Target, the excreted virulence factor EspC from Kribbella: MSQPMEDRTVTANQARAEYEAKCQEIKGIETAKRYLEELLSKLMQRCEPLVAFHTVGDTMYAVDSFWMLLNMYADAERKLSDAKAARDYTYAVWQSASAEPHRG

Starting design, a 64-residue minibinder: MEKEEEGEKEYEAAKELAHAIFSIIGGDISEDEEEELGEAFRQVFSEEQLKKFVEALEKLLEKR

Predicted starting complex, target first:
Amino acid sequence: MSQPMEDRTVTANQARAEYEAKCQEIKGIETAKRYLEELLSKLMQRCEPLVAFHTVGDTMYAVDSFWMLLNMYADAERKLSDAKAARDYTYAVWQSASAEPHRG
Amino acid sequence: MEKEEEGEKEYEAAKELAHAIFSIIGGDISEDEEEELGEAFRQVFSEEQLKKFVEALEKLLEKR
Repeated sequence: MSQPMEDRTVTANQARAEYEAKCQEIKGIETAKRYLEELLSKLMQRCEPLVAFHTVGDTMYAVDSFWMLLNMYADAERKLSDAKAARDYTYAVWQSASAEPHRG
Repeated sequence: MEKEEEGEKEYEAAKELAHAIFSIIGGDISEDEEEELGEAFRQVFSEEQLKKFVEALEKLLEKR
């Protein structure tokens, strides 16, 4: 069992690095989501004047832009969910690698 | 050389994307935030999605 300590330390360090990388990925996705939310809000503010003064064609263009942003937001939500699952997995690997086999 | 040219292309793409976003939002952004935002969007969305996204934003800016 003397080797498990060194192997566990290397494995734990690798798992910790992977966990931290996933945390950074999540922060990036959350940043993208936040800006998409702000864009959606600003576009809604801009659409009020467009509806008041413009044709059906201008209204449909605004709707198409919202549709694209909502699809991108849904993609980001899915990717965030996947990244959080991966983070939780790498966290579990890190904790298992840090826990001695005697823990069993 | 090739690595430097690649880095410049990535930097310019990130700036263009961030500029388009902040033109609508109206926020101030540092150079570091600009690159980080662009990198985050490139990680999340495909190059095709980002091209369409920038095109749509530019059209909205023109319609003001």

The site lies across the target's helices, where Tyr35, Leu36, Leu39, Leu43, Met68 and Met72 form a largely hydrophobic surface bordered by polar and charged residues. All three binder helices meet it. The structures and outcomes below are computed predictions, and none has been checked by measurement.

Trial 1. Does the binder hold the target better or worse with phenylalanine in place of Ile24 and glutamate in place of Arg64?

Prediction: Better, and this variant becomes the current lead. In the binder's first helix, Ile24 touched only the target's Leu39, whereas the larger ring also reaches Lys42, Leu43 and Arg46. At the binder's tail, Arg64 had no steady partner, and Glu64 brings a complementary charge to the fringe of the target's Arg46. Either change may contribute.

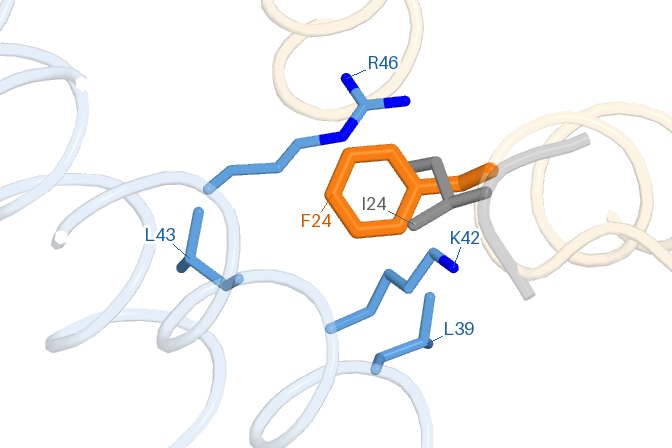
Phenylalanine (orange) in place of Ile24 (gray), with the target's Leu39, Lys42, Leu43 and Arg46 (blue). Each close-up shows one of several predicted models, with close polar atoms joined by dashes; the discussion ignores those that don't recur across predictions.

Trial 2. What is the consequence of asparagine in place of Ile21, aspartate in place of Phe53 and glutamate in place of Ala56?

Prediction: Greatly reduced binding, so the current lead stays. The old side chains lay against the target's Leu39, Met68, Leu69 and Met72, and the variant cannot be placed reliably. Putting polar and charged groups on this oily surface is probably costly, though no single change can be blamed.

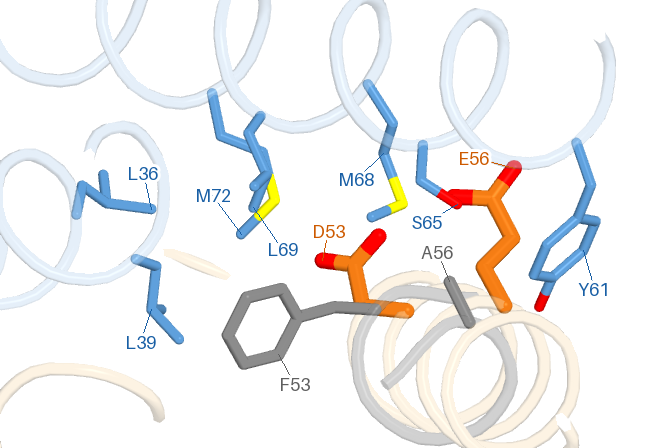
Aspartate in place of Phe53 and glutamate in place of Ala56, laid onto the earlier pose beside the target's Leu39, Tyr61, Met68 and Met72.

Trial 3. Does binding go down with tyrosine in place of Gln43, leucine in place of Phe53 and arginine in place of Ala56?

Prediction: No, it goes up, and all three changes enter the current lead. In the binder's second helix, Tyr43 meets the target's Glu25, where glutamine had no lasting contact. In the third, Leu53 keeps the target's Met68 and Met72 but gives up Leu39 and Leu69. Arg56, much longer than alanine, lies along the target's Tyr61, Ser65 and Met68 and hydrogen-bonds to Ser65. These additions may outweigh the lost ring.

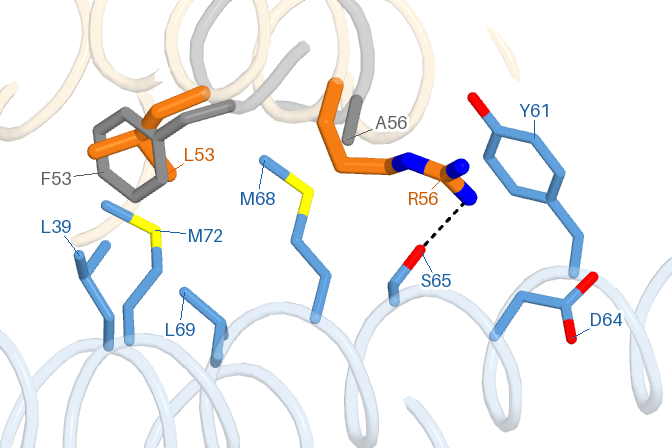
Leucine in place of Phe53 and arginine in place of Ala56, with the target's Tyr61, Ser65, Met68 and Met72.

Trial 4. What happens to binding with valine in place of Leu37 and tryptophan in place of Phe45?

Prediction: It likely stays put, and neither change is kept. Valine rests on the target's Tyr35 as leucine did. From the binder's loop, tryptophan retains the target's Leu36 and Met72, adds Ala32 and Ala76, and hydrogen-bonds to the Met72 backbone. The binder's Phe41 loses the target's Leu36, however, which may offset the additions.

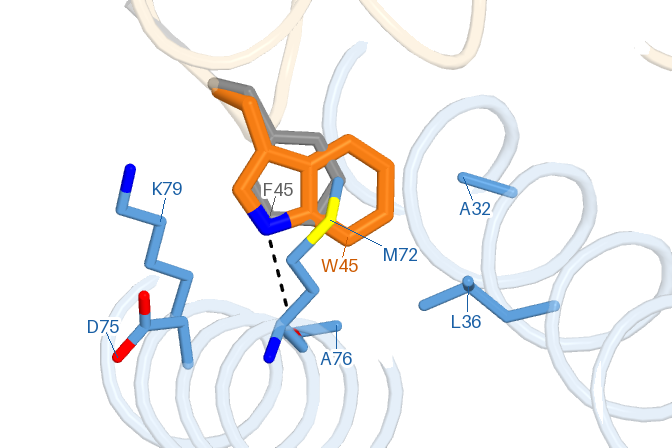
Tryptophan in place of Phe45, with the target's Ala32, Leu36, Met72 and Ala76.

Trial 5. Is affinity pushed up or down by serine in place of Glu36, alanine in place of Phe41 and arginine in place of Lys59?

Prediction: Far down, and the current lead stands. Glu36 touched the target's Thr31, Lys59 its Tyr61, and Phe41 its Ala32, Tyr35 and Leu36. No dependable arrangement emerges for the variant. A cavity left by the missing ring is a plausible cause, but that change is not tested alone.

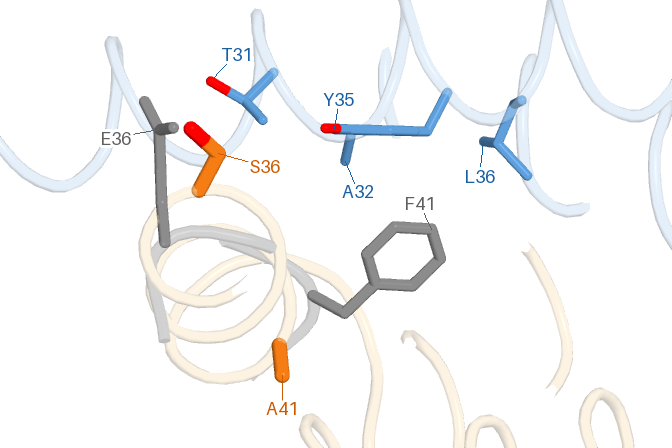
Serine in place of Glu36 and alanine in place of Phe41, with the target's Thr31, Ala32, Tyr35 and Leu36.

Trial 6. Is glutamate in place of Phe24, together with tyrosine in place of Phe45, a gain or a loss for binding?

Prediction: Seemingly a large loss, so both are dropped. Glu24 abandons the target's Leu39, Lys42 and Leu43 and only grazes Arg46, while the binder's Lys63 and Glu64 lose their salt bridges. Tyr45 preserves the old packing and adds a hydrogen bond to the backbone of the target's Met72. That makes position 24 the likelier cause.

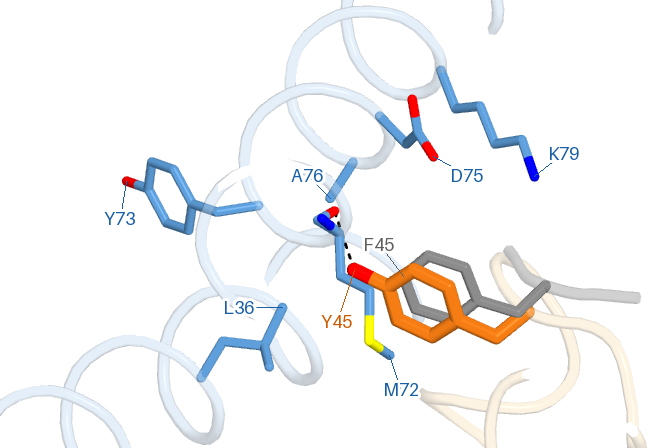
Tyrosine in place of Phe45, with the target's Leu36, Met72 and their neighbours.

Trial 7. Is binding better or worse with leucine in place of Phe24?

Prediction: Much worse, and phenylalanine stays. Leucine keeps the backbone hydrogen bond to the target's Arg46 but loses the packing on Leu39, Lys42, Leu43 and Arg46. This lone change suggests that hydrophobicity is not enough here, and that the ring's reach and broad face matter.

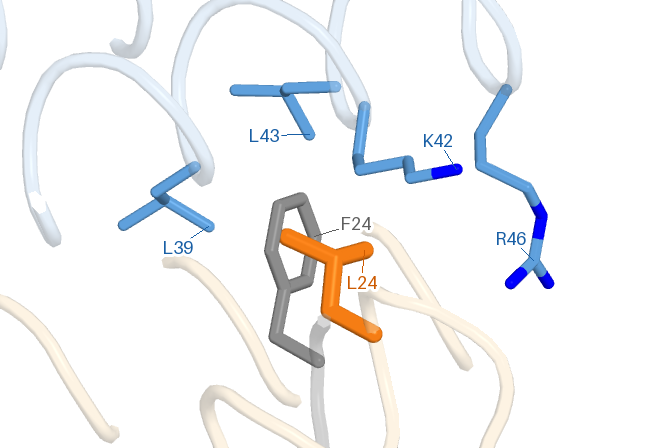
Leucine in place of Phe24, with the target's Leu39, Lys42, Leu43 and Arg46.

Trial 8. What follows from glutamine in place of Glu36, valine in place of Ala40 and glutamine in place of Leu57?

Prediction: Sharply reduced binding, and nothing is carried forward. Glu36 lay against the target's Thr31, Ala40 against its Gly28, Thr31 and Ala32, and Leu57 against its Leu39. The variant's placement is uncertain, so any reason is tentative: branched valine may crowd the target's helix, and Gln57 may bury a polar amide.

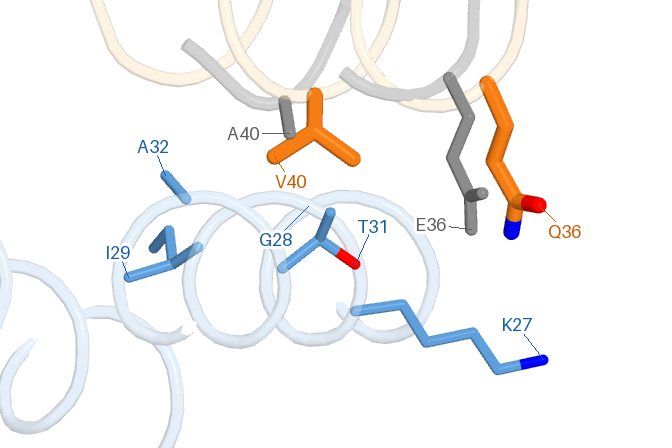
Valine in place of Ala40 and glutamine in place of Glu36, laid onto the earlier pose beside the target's Gly28, Thr31 and Ala32.

Trial 9. Does binding fall with lysine in place of Arg56?

Prediction: No, it stays level, and the current lead keeps arginine. Lysine covers the same target residues, Tyr61, Ser65 and Met68, and trades the hydrogen bond to Ser65 for a salt bridge with Asp64. Either long, positive side chain appears to serve.

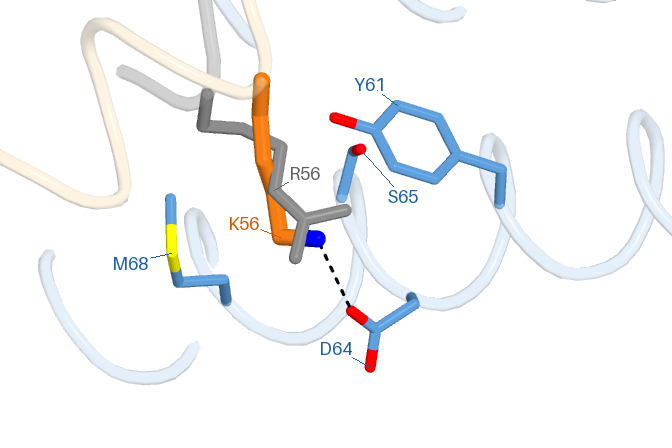
Lysine in place of Arg56, with the target's Tyr61, Asp64, Ser65 and Met68.

Trial 10. What happens to binding with arginine in place of Ile25, phenylalanine in place of Leu37 and phenylalanine in place of Leu53?

Prediction: It likely goes down, so the changes are set aside. Arg25 gains a salt bridge with the target's Glu38 but leaves Leu39. Phe37 stays on the target's Tyr35, and Phe53 recovers its Leu39 and Leu69. Meanwhile the binder's Phe24 slips off the target's Leu39 and Lys42, and Tyr43 off the target's Glu25. The added bulk may disturb packing that was already useful.

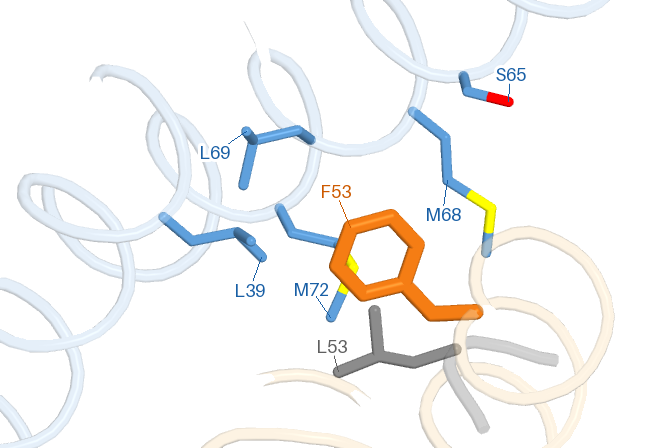
Phenylalanine in place of Leu53, with the target's Leu39, Met68, Leu69 and Met72.

Trial 11. Which way does histidine in place of Leu53 push affinity?

Prediction: Steeply down, and leucine remains. Leucine sat against the target's Met68 and Met72, whereas the histidine variant finds no convincing fit. Since the larger phenylalanine can be accommodated here, polarity is a likelier problem than size.

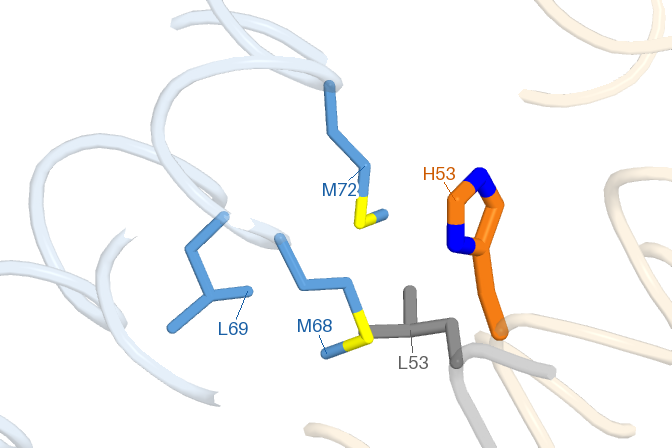
Histidine in place of Leu53, with the target's Met68, Leu69 and Met72.

Trial 12. Does binding gain or lose from tyrosine in place of Phe41 and isoleucine in place of Leu60?

Prediction: It seemingly loses, leaving the current lead unchanged. Tyr41 hydrogen-bonds to the backbone of the target's Ala32 but lets go of Tyr35. Ile60 holds the target's Tyr61 but no longer reaches Leu43. The binder's Leu53 and Arg56 also part from the target's Met68. The new hydrogen bond apparently fails to repay the lost packing.

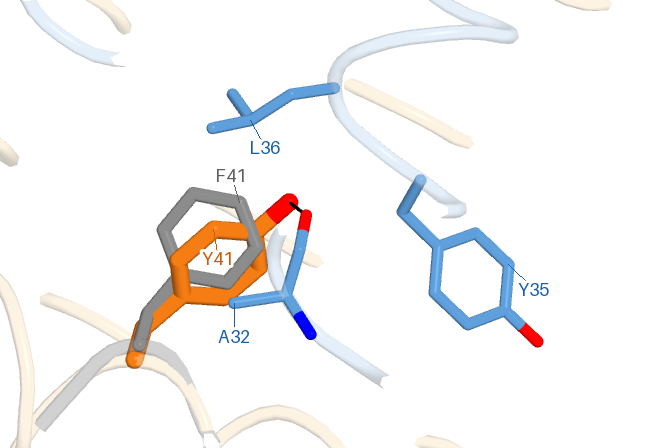
Tyrosine in place of Phe41, with the target's Ala32, Tyr35 and Leu36.

Trial 13. Does the design bind better or worse with glycine in place of Ala40?

Prediction: Better, and glycine joins the current lead. Alanine pressed on the target's Gly28, Thr31 and Ala32, while glycine only skims Gly28 and Ala32. The binder's Glu36 leaves the target's Thr31, but Tyr43 now packs against the target's Gly28 and Val44 against its Lys79. Glycine usually destabilizes a helix, yet removing the methyl group may let these helices settle together more comfortably.

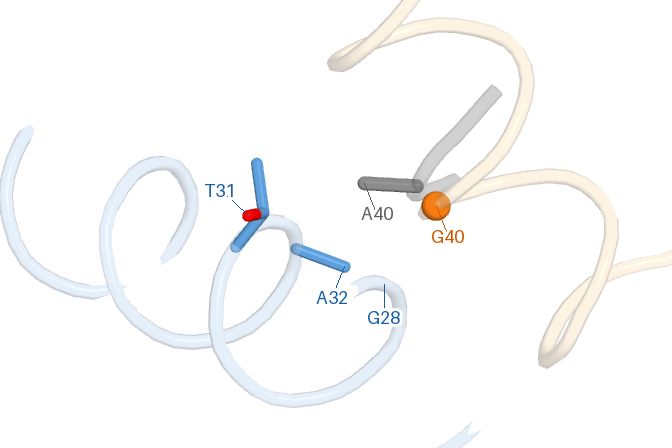
Glycine in place of Ala40, with the target's Gly28, Thr31 and Ala32.

Trial 14. What is the effect of leucine in place of Ile25 and isoleucine in place of Leu37?

Prediction: Essentially unaltered binding, and neither is adopted. Leu25 keeps the target's Glu38 and Leu39 and adds Lys42, while Ile37 still meets the target's Tyr35. Both positions seem tolerant of different branching.

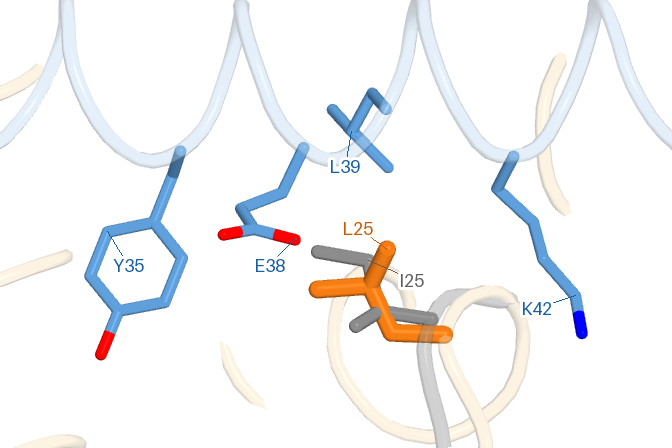
Leucine in place of Ile25, with the target's Tyr35, Glu38, Leu39 and Lys42.

Trial 15. Does binding drop with arginine in place of Gly7 and arginine in place of Lys52?

Prediction: No, it holds about level, and the current lead is retained. Binder position 7 has no stable contact before or after, and either side chain at position 52 merely brushes the target's Met68. Both probably lie too far out to matter much.

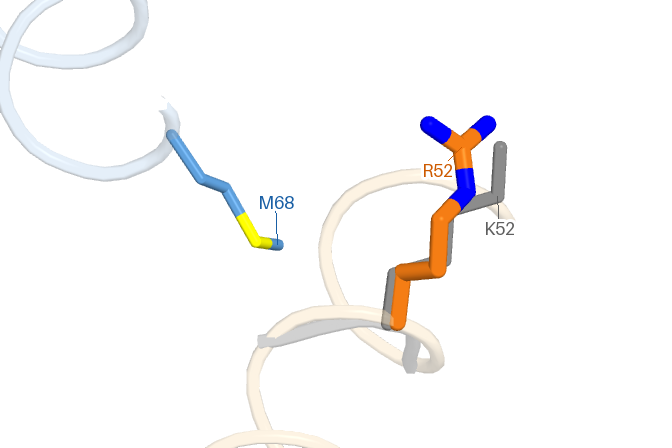
Arginine in place of Lys52, with the target's Met68.

Trial 16. What becomes of binding with alanine in place of Val44 and arginine in place of Lys52?

Prediction: It likely stays put, and neither change is taken up. Alanine loses valine's packing on the target's Ile29, Ala76 and Lys79 but keeps the backbone hydrogen bond to Lys79. Arg52 again only grazes the target's Met68, and the binder's Glu64 gains packing on the target's Arg46. The contacts do not clearly explain why trimming valine costs so little.

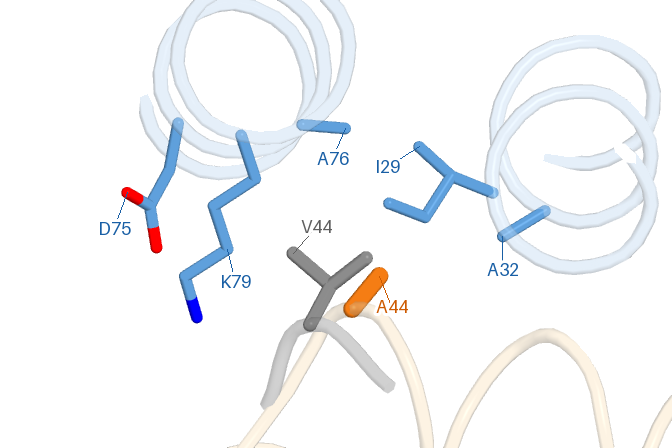
Alanine in place of Val44, with the target's Ile29, Ala76 and Lys79.

The best design overall comes from trial 13 and is predicted to bind far better than the start, with a confidently modelled interface. Its new residues are Phe24, Gly40, Tyr43, Leu53, Arg56 and Glu64.

Final sequence: MEKEEEGEKEYEAAKELAHAIFSFIGGDISEDEEEELGEGFRYVFSEEQLKKLVERLEKLLEKE

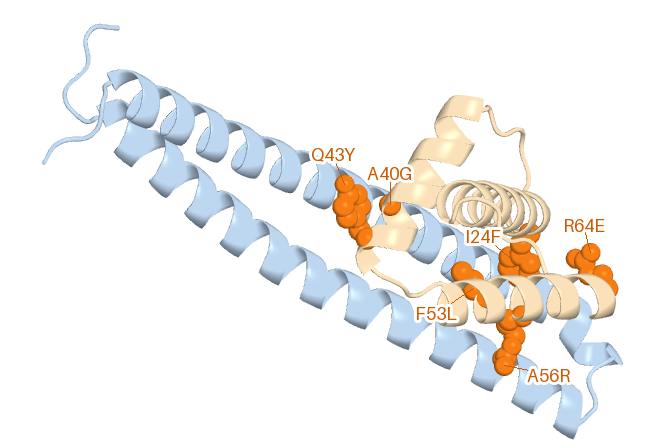
The whole final complex, with the target pale blue, the binder pale orange and the side chains that differ from the start as orange spheres.

The predictions favor a binder that covers the target's hydrophobic surface with well-fitted nonpolar side chains. Single changes give the clearest evidence: phenylalanine over leucine at binder position 24, reaching from the target's Leu39 to Arg46; glycine over alanine at 40, facing its Gly28 and Ala32; and leucine over histidine at 53, beside its Met72. At 56, either arginine or lysine suits the patch around the target's Tyr61 and Asp64.

Less directly, they favor keeping the binder's Ile21, Phe41, Leu57 and Leu60, with Tyr43 at the rim and Lys63 and Glu64 paired with the target's Asp58 and Arg46. Binder positions 25, 37, 44 and 45 appear to accept some hydrophobic alternatives. The predictions disfavor polar groups in the oily centre, extra bulk at position 40, smaller side chains at 24 and probably 41, and new hydrogen bonds or salt bridges that come at the expense of central packing.